# Side-chain swaps in a nanobody against an FMN-binding domain-containing protein

The target is an FMN-binding domain-containing protein from Fusobacteriaceae.

Target sequence: MKKILIVVGILSGISAFAADHRDGTYRGVFVSGQETQTEVQFKLKNDIVSNTRFRTLQYKGKNYLKDKNLENIKNEYLAALKATEGKNINDAKEMLYSPEKIEMAGATVRASKIRAAMQNALNSGVYKPDNK

Starting nanobody, numbered sequentially along the chain: QVQLVETGGGLVQAGGSLRLSCAASGNIFDIDEMGWYRQAPGKQRELVAAIADDGFIDYADSVQGRFTISRDNAKNAVYLQMNSLTPEDTAVYFCNAESEGPKGFIREKPYWGQGTQVTVSS

Predicted complex (target, then binder):
């Protein structure tokens, strides 16, 4: 078949990079046992992260989103998540591998869970609501 | 059990406005997010706007700047002001409510209204 253009197009299948992610809302989760769950939601537009939110933030059975006594720890998670906004999704994930570069105390411990949840979201694709 | 009742749909000319309302009733526990989704014939249901109890708001790009979601927590109600409507906004609009489960591990399935038709004529 077309030997040059089609092969270049296929090898340029780094399309996973160049138009890697459809624009839309993404939801992803990190789960460890029944007592730890981190669920994030974010929007991608041209691979740029925006509008980030935790939908679930549970650690050792404690709900960090709703328990006012855990607000300081919640804010550490939020700091790491909000630091991803405005970045290309690949840069956001790279930043979360190096959480010491995030200018907020305590962000280091939380970054790996957020990174895992964001990767899970990318693997799942754009969120499509189920009417069940 | 939670029931969602939508009102405010109808037929409107392009450029016009509609305001949708949705009230939740029944055994309402800790609804943390309400919103509006829409489905046109032959298309998948898509997000229009969502609002959470912590002040988080999200809009689909196609409606940003034209639609405004708001919430009245005392009434467990959500509203969608739709301005500058175009025929591409024609769809059935569904109210949605979600809550995190008691321990935050297993989310309850979303509650959905029956939908209200919005038709925008050219």

Every structure and every change in binding here is a prediction, not a measurement.

## Glu33Thr

The Glu33Thr variant is built from the starting nanobody, and it is predicted to be the stronger binder. In CDR1, Glu33 forms salt bridges with the target's Arg27, Arg53 and Arg55, whereas threonine only grazes Arg53. The pose shifts, and binder Gly104 trades a backbone hydrogen bond to target Gln58 for one to Thr36. Losing salt bridges looks costly, but the small, neutral side chain may allow a better overall fit. This variant becomes the template, the design on which further swaps are made.

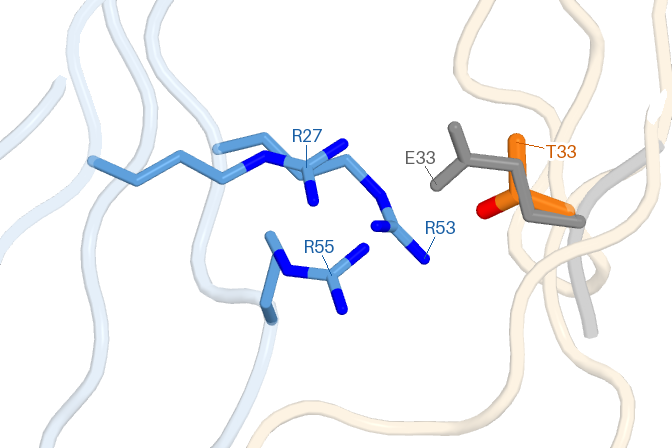
Glu33Thr beside target Arg27, Arg53 and Arg55, with the old side chain gray, the new one orange and the target's residues blue. In every panel, a dashed line is a polar contact in that particular model; the description keeps to bonds found in a majority of the models.

## Asp54Glu

Swap in Asp54Glu and the nanobody is predicted to bind much like the template. Both acids at this CDR2 position form a salt bridge with the target's Arg53, whose flexible side chain can presumably accommodate either length. The template keeps Asp54.

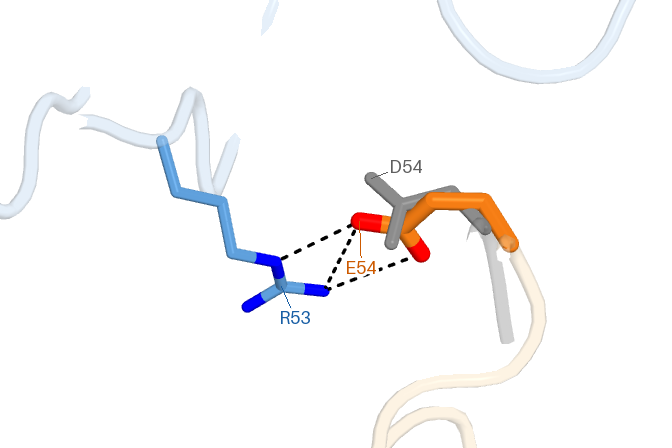
Asp54Glu with target Arg53.

## Phe105Ile

With Phe105Ile, the binder's predicted affinity rises. Phe105, in CDR3, rests against the target's Val31, and isoleucine reaches both Val31 and Gln34. Next door, binder Gly104 gains a backbone-to-backbone hydrogen bond with target Thr36. A smaller hydrophobic side chain may let the loop settle closer. Ile105 joins the template.

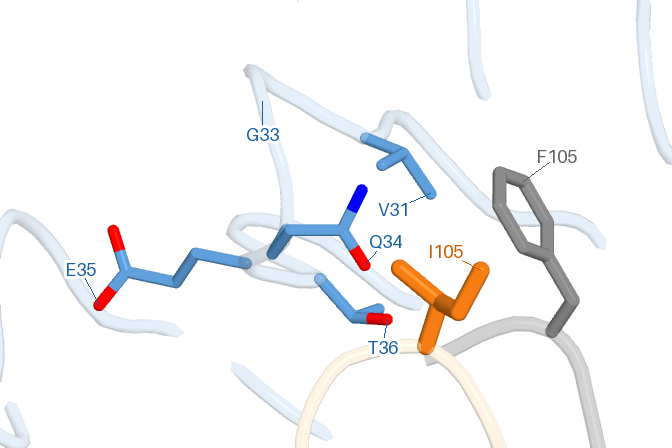
Phe105Ile among target Val31, Gly33, Gln34, Glu35 and Thr36.

## Gly104Ile

What Gly104Ile produces is weaker predicted binding. The CDR3 glycine hydrogen-bonds through its backbone to the target's Thr36. Isoleucine gives this up and leans on target Thr56 and Gln58, while binder Pro102 loses touch with Thr36 and Thr56. Branching close to the backbone may distort the loop. The swap is dropped.

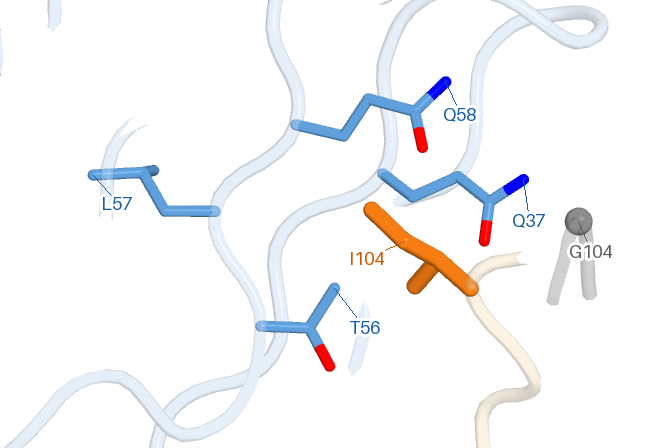
Gly104Ile with target Gln37, Thr56, Leu57 and Gln58, the old binder laid onto the new pose.

## Asp58Asn

When it comes to Asp58Asn, predicted binding gets much worse. In CDR2, Asp58 makes a salt bridge with the target's Lys43 and a hydrogen bond to Asn51. The variant cannot be placed reliably on the target, so its contacts are unknown. Asparagine keeps nearly the same shape, which points to the negative charge as the missing ingredient. Asp58 stays.

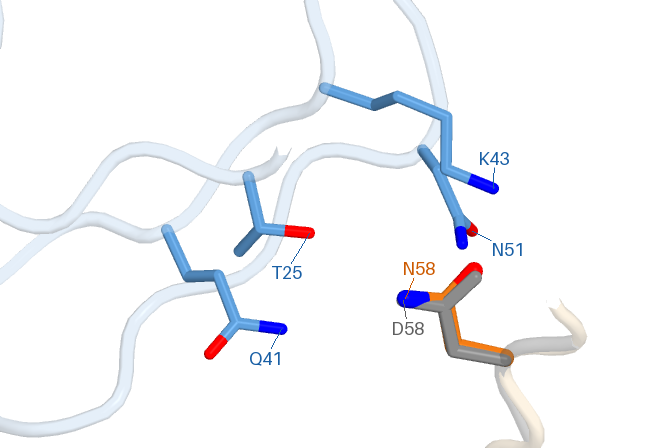
Asp58Asn near target Thr25, Gln41, Lys43 and Asn51, the variant laid onto the earlier design's pose.

## Asp54Trp and Gly104Tyr

Here's the takeaway for Asp54Trp with Gly104Tyr: predicted binding deteriorates sharply. In the template, Asp54 pairs with the target's Arg53 and Gly104 bonds to its Thr36. With aromatic rings at both positions, no trustworthy pose emerges. Lost charge, added bulk or both could be responsible, and neither swap is kept.

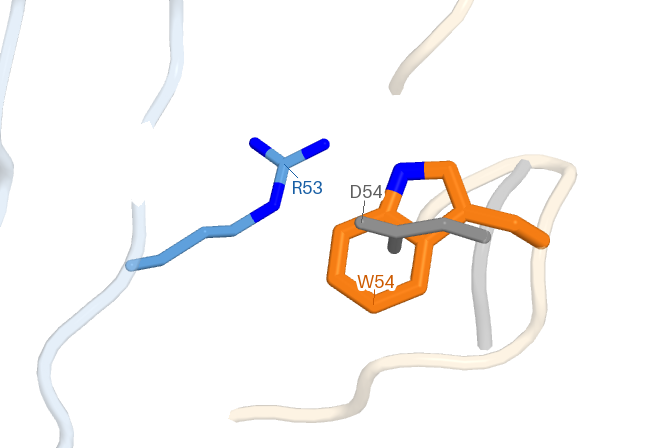
Asp54Trp beside target Arg53, the variant laid onto the earlier design's pose.

## Pro102His and Ile105Asn

The variant with Pro102His and Ile105Asn is predicted to be neither stronger nor weaker than the template. In CDR3, His102 keeps proline's contacts with the target's Thr36 and Thr56 and adds hydrogen bonds to Glu39 and Thr56. Asn105 leaves target Val31 but hydrogen-bonds to Gln34. Meanwhile, binder Asp53 loses a salt bridge with target Lys66. The gains may simply offset the losses and the cost of taking polar groups out of water. The template is unchanged.

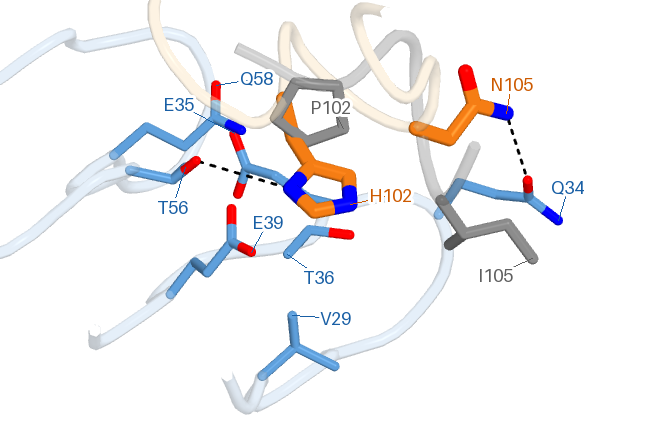
Pro102His and Ile105Asn with target Val29, Gln34, Glu35, Thr36, Glu39, Thr56 and Gln58.

## Ile28Thr and Gly104Arg

Swap in Ile28Thr and Gly104Arg, and the nanobody ends up a stronger binder in the prediction. Position 28, in CDR1, has no lasting contact with the target before or after. Arg104 keeps a backbone hydrogen bond to target Thr36, though not glycine's backbone-to-backbone pairing.

The gains appear elsewhere in CDR3: binder Glu98 hydrogen-bonds to target Tyr127, binder Glu100 to target Asn63, and the backbone of binder Gly101 to that of target Arg55. This suggests a better-seated loop, but neither swap can take the credit alone. Both enter the template.

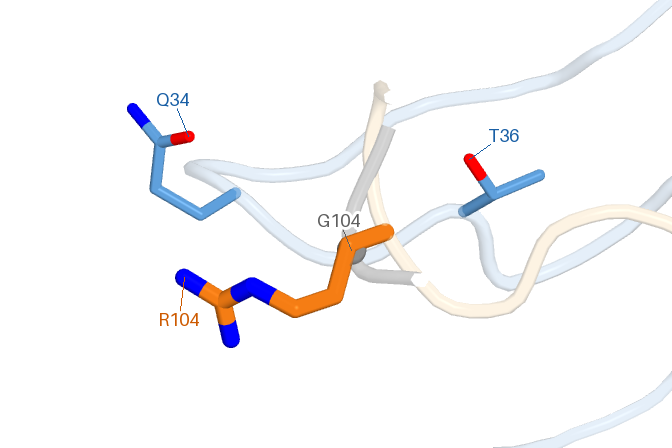
Gly104Arg with target Gln34 and Thr36.

## Gly101Ser

With Gly101Ser, predicted affinity falls steeply. Gly101 lies against a target strand, its backbone hydrogen-bonded to Arg55 and Thr56. Serine loses these bonds and merely brushes target Glu39 and Thr56, and neighboring binder Pro102 lets go of target Thr36. The close approach may leave no room for a side chain, or may need backbone angles that suit glycine. Gly101 is retained.

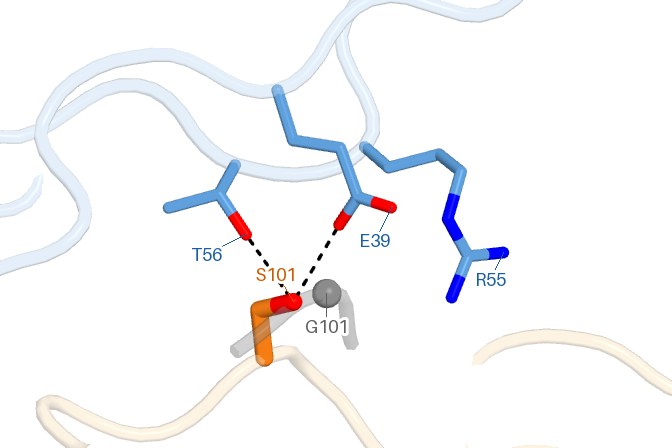
Gly101Ser with target Glu39, Arg55 and Thr56.

## Phe29Ser

What Phe29Ser produces is far weaker predicted binding. Neither residue at this CDR1 position makes persistent contact with the target, so direct contacts do not explain the result. Yet binder Glu98, Glu100 and Gly101 lose their hydrogen bonds to target Tyr127, Asn63 and Arg55, respectively. The phenylalanine may support the binding loops from within the nanobody, and it stays in the template.

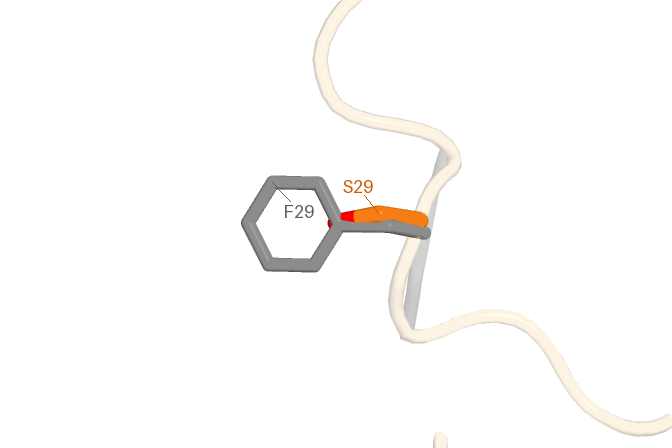
Phe29Ser, with no target residue close enough to be drawn.

## Thr33Glu

Now, when it comes to Thr33Glu, predicted binding gets much worse. Threonine's faint contact with the target's Arg53 gives way to the original salt bridges with Arg27, Arg53 and Arg55. However, binder Asp32 loses its own bridge to Arg53, and binder Gly101 its backbone bond to Arg55. Glutamate may compete with better-placed partners for these arginines. Both directions of this swap favor threonine, which remains.

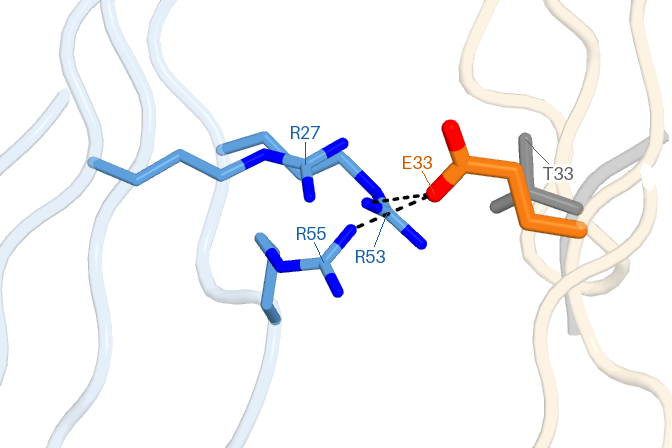
Thr33Glu with target Arg27, Arg53 and Arg55.

## Asp58Met

The takeaway for Asp58Met is that predicted binding deteriorates badly. Methionine can reproduce neither aspartate's salt bridge with the target's Lys43 nor its hydrogen bond to Asn51, and the modelled placement is again unreliable. A polar and a hydrophobic replacement give the same outcome, strengthening the inference that the charge matters. The template keeps Asp58.

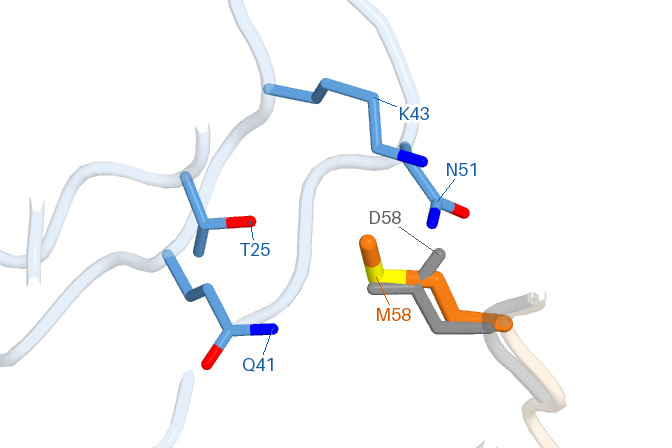
Asp58Met near target Thr25, Gln41, Lys43 and Asn51, the variant laid onto the earlier design's pose.

## Glu100Ile and Lys103Gly

Built from the template, the variant with Glu100Ile and Lys103Gly is predicted to be by far the weaker binder. Glu100 hydrogen-bonds to the target's Asn63 and forms a salt bridge with Lys66, while isoleucine only rests against Thr56. Lys103 lies along target Gln58 and bonds through its backbone to Thr36 and Gln58, while glycine retains just a trace of the Gln58 contact. Either CDR3 loss could account for the drop, and both swaps are discarded.

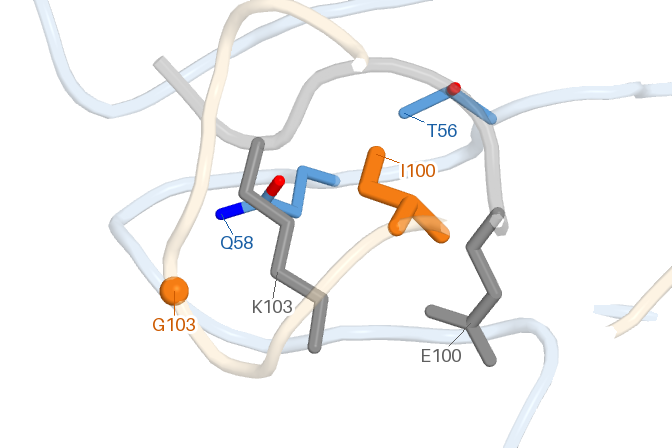
Lys103Gly and Glu100Ile with target Thr56 and Gln58, the old binder laid onto the new pose.

## Glu98Arg and Glu100Gln

Swap in Glu98Arg and Glu100Gln, and the nanobody ends up a much weaker binder in the prediction. In the template, Glu98 pairs with the target's Arg27 and Arg55, and Glu100 with its Lys66. The variant has no dependable pose. Reversing one charge and neutralizing the other probably suits this positive surface poorly, though the effects cannot be separated. Both glutamates stay.

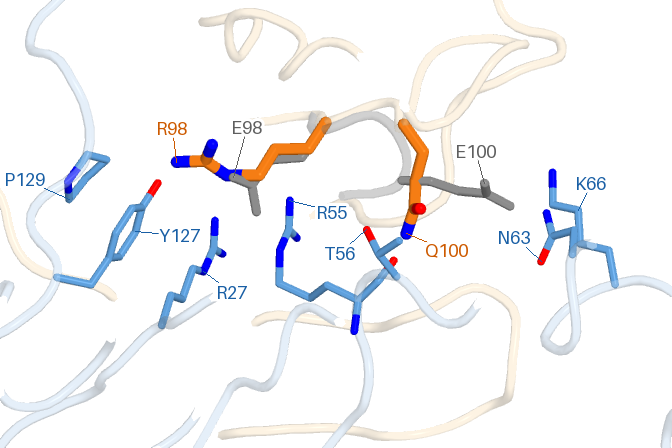
Glu98Arg and Glu100Gln near target Arg27, Arg55, Thr56, Asn63, Lys66, Tyr127 and Pro129, the variant laid onto the earlier design's pose.

## Gly101Asn and Arg104Lys

Modified through Gly101Asn and Arg104Lys, the binder sees its predicted affinity fall. Position 101 loses its backbone bonds to the target's Arg55 and Thr56, and position 104 its bond to Thr36. Neither new residue holds on to the target. The serine variant makes the loss of glycine a plausible cause, but lysine may contribute too. The template stands.

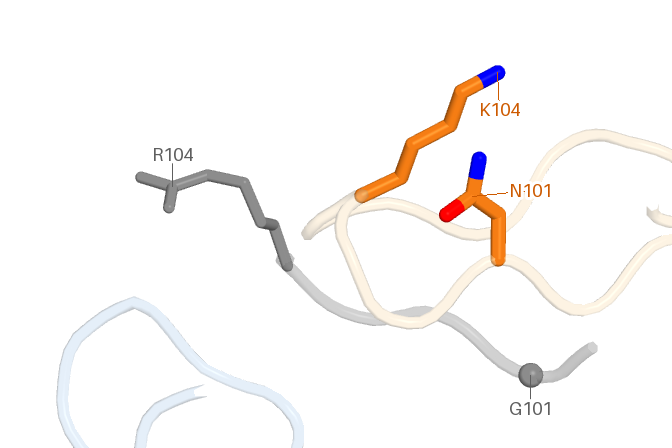
Gly101Asn and Arg104Lys, the old binder laid onto the new pose, with no target residue close enough to be drawn.

## Lys103Gly

What Lys103Gly produces on its own is much weaker predicted binding. The lysine's contacts with target Thr36 and Gln58 vanish, and binder Glu98 loses its bond to target Tyr127. This swap is therefore damaging even with Glu100 intact. Although Lys103 hydrogen-bonds through its backbone, its side chain may steady the loop against Gln58, which the more flexible glycine cannot do. Lys103 is kept.

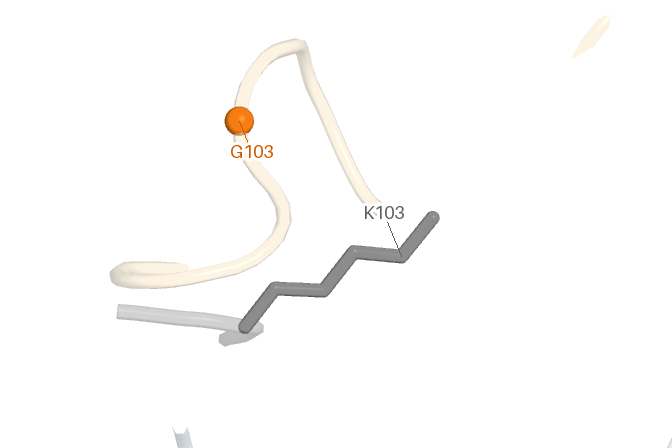
Lys103Gly, the old binder laid onto the new pose, with no target residue close enough to be drawn.

## Gly101Arg

When it comes to Gly101Arg, predicted binding gets far worse. Glycine's backbone bonds to the target's Arg55 and Thr56 disappear, and the new positive charge sits near target Arg27 and Arg55. Binder Pro102 and Lys103 also lose backbone bonds, to target Thr56 and Gln58. Repulsion may add to the damage, but neutral serine is costly too, so the shared cause is probably the loss of glycine. The swap is not adopted.

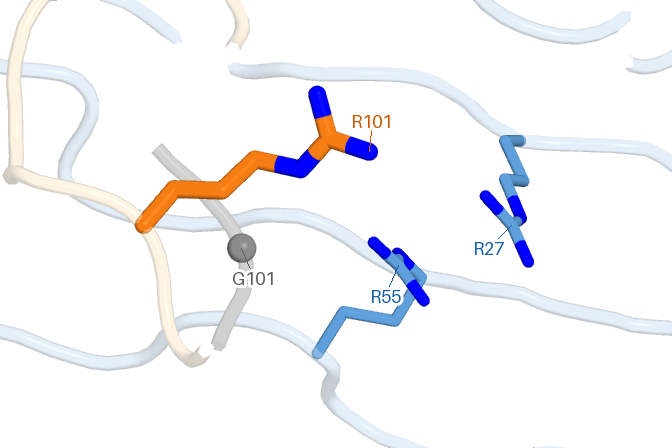
Gly101Arg near target Arg27 and Arg55, the old binder laid onto the new pose.

## The best design and what this target wants

The best design carries Ile28Thr, Glu33Thr, Gly104Arg and Phe105Ile. It is predicted to bind far better than the starting nanobody, and its interface is modelled with confidence.

Final sequence: QVQLVETGGGLVQAGGSLRLSCAASGNTFDIDTMGWYRQAPGKQRELVAAIADDGFIDYADSVQGRFTISRDNAKNAVYLQMNSLTPEDTAVYFCNAESEGPKRIIREKPYWGQGTQVTVSS

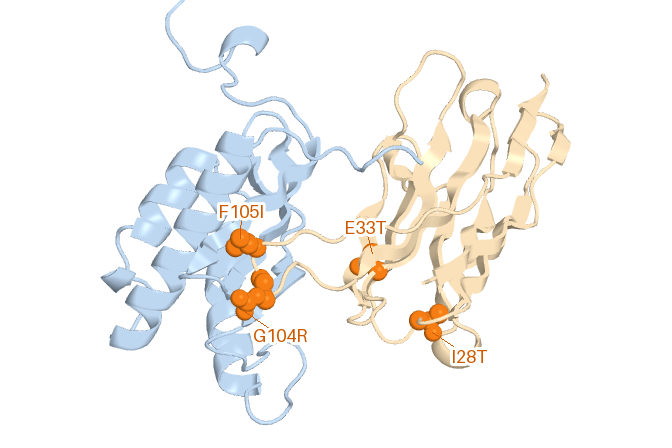
The whole final complex, with the target pale blue, the binder pale orange and the side chains that differ from the start as orange spheres.

The predictions favor well-placed acids facing the target's positive residues. Binder Asp58, paired with target Lys43, has the clearest support. Binder Asp32 and Asp54 meet target Arg53, and glutamate serves about as well at 54. Binder Glu98 meets target Arg27 and Arg55, and binder Glu100 meets target Lys66. More acid is not always better, since binder position 33 prefers small, neutral threonine.

They also favor a CDR3 whose backbone lies close to target Thr36, Arg55, Thr56 and Gln58, with glycine at binder position 101 and lysine retained at 103. Isoleucine outperforms phenylalanine at 105, and arginine at 104 is supported only in company with Thr28. In the framework, binder Tyr37, Arg45 and Trp112 cover the target loop from Pro129 to Asn131, though no swap tests them.

The changes to avoid, on these predictions, are removing the charge at binder position 58, stripping the acids from 98 and 100 together, adding a side chain at 101, and placing glutamate at 33, glycine at 103 or isoleucine at 104. Aromatic rings at both 54 and 104 also fare poorly. Binder Phe29 is best left in place, even though it makes no lasting contact with the target.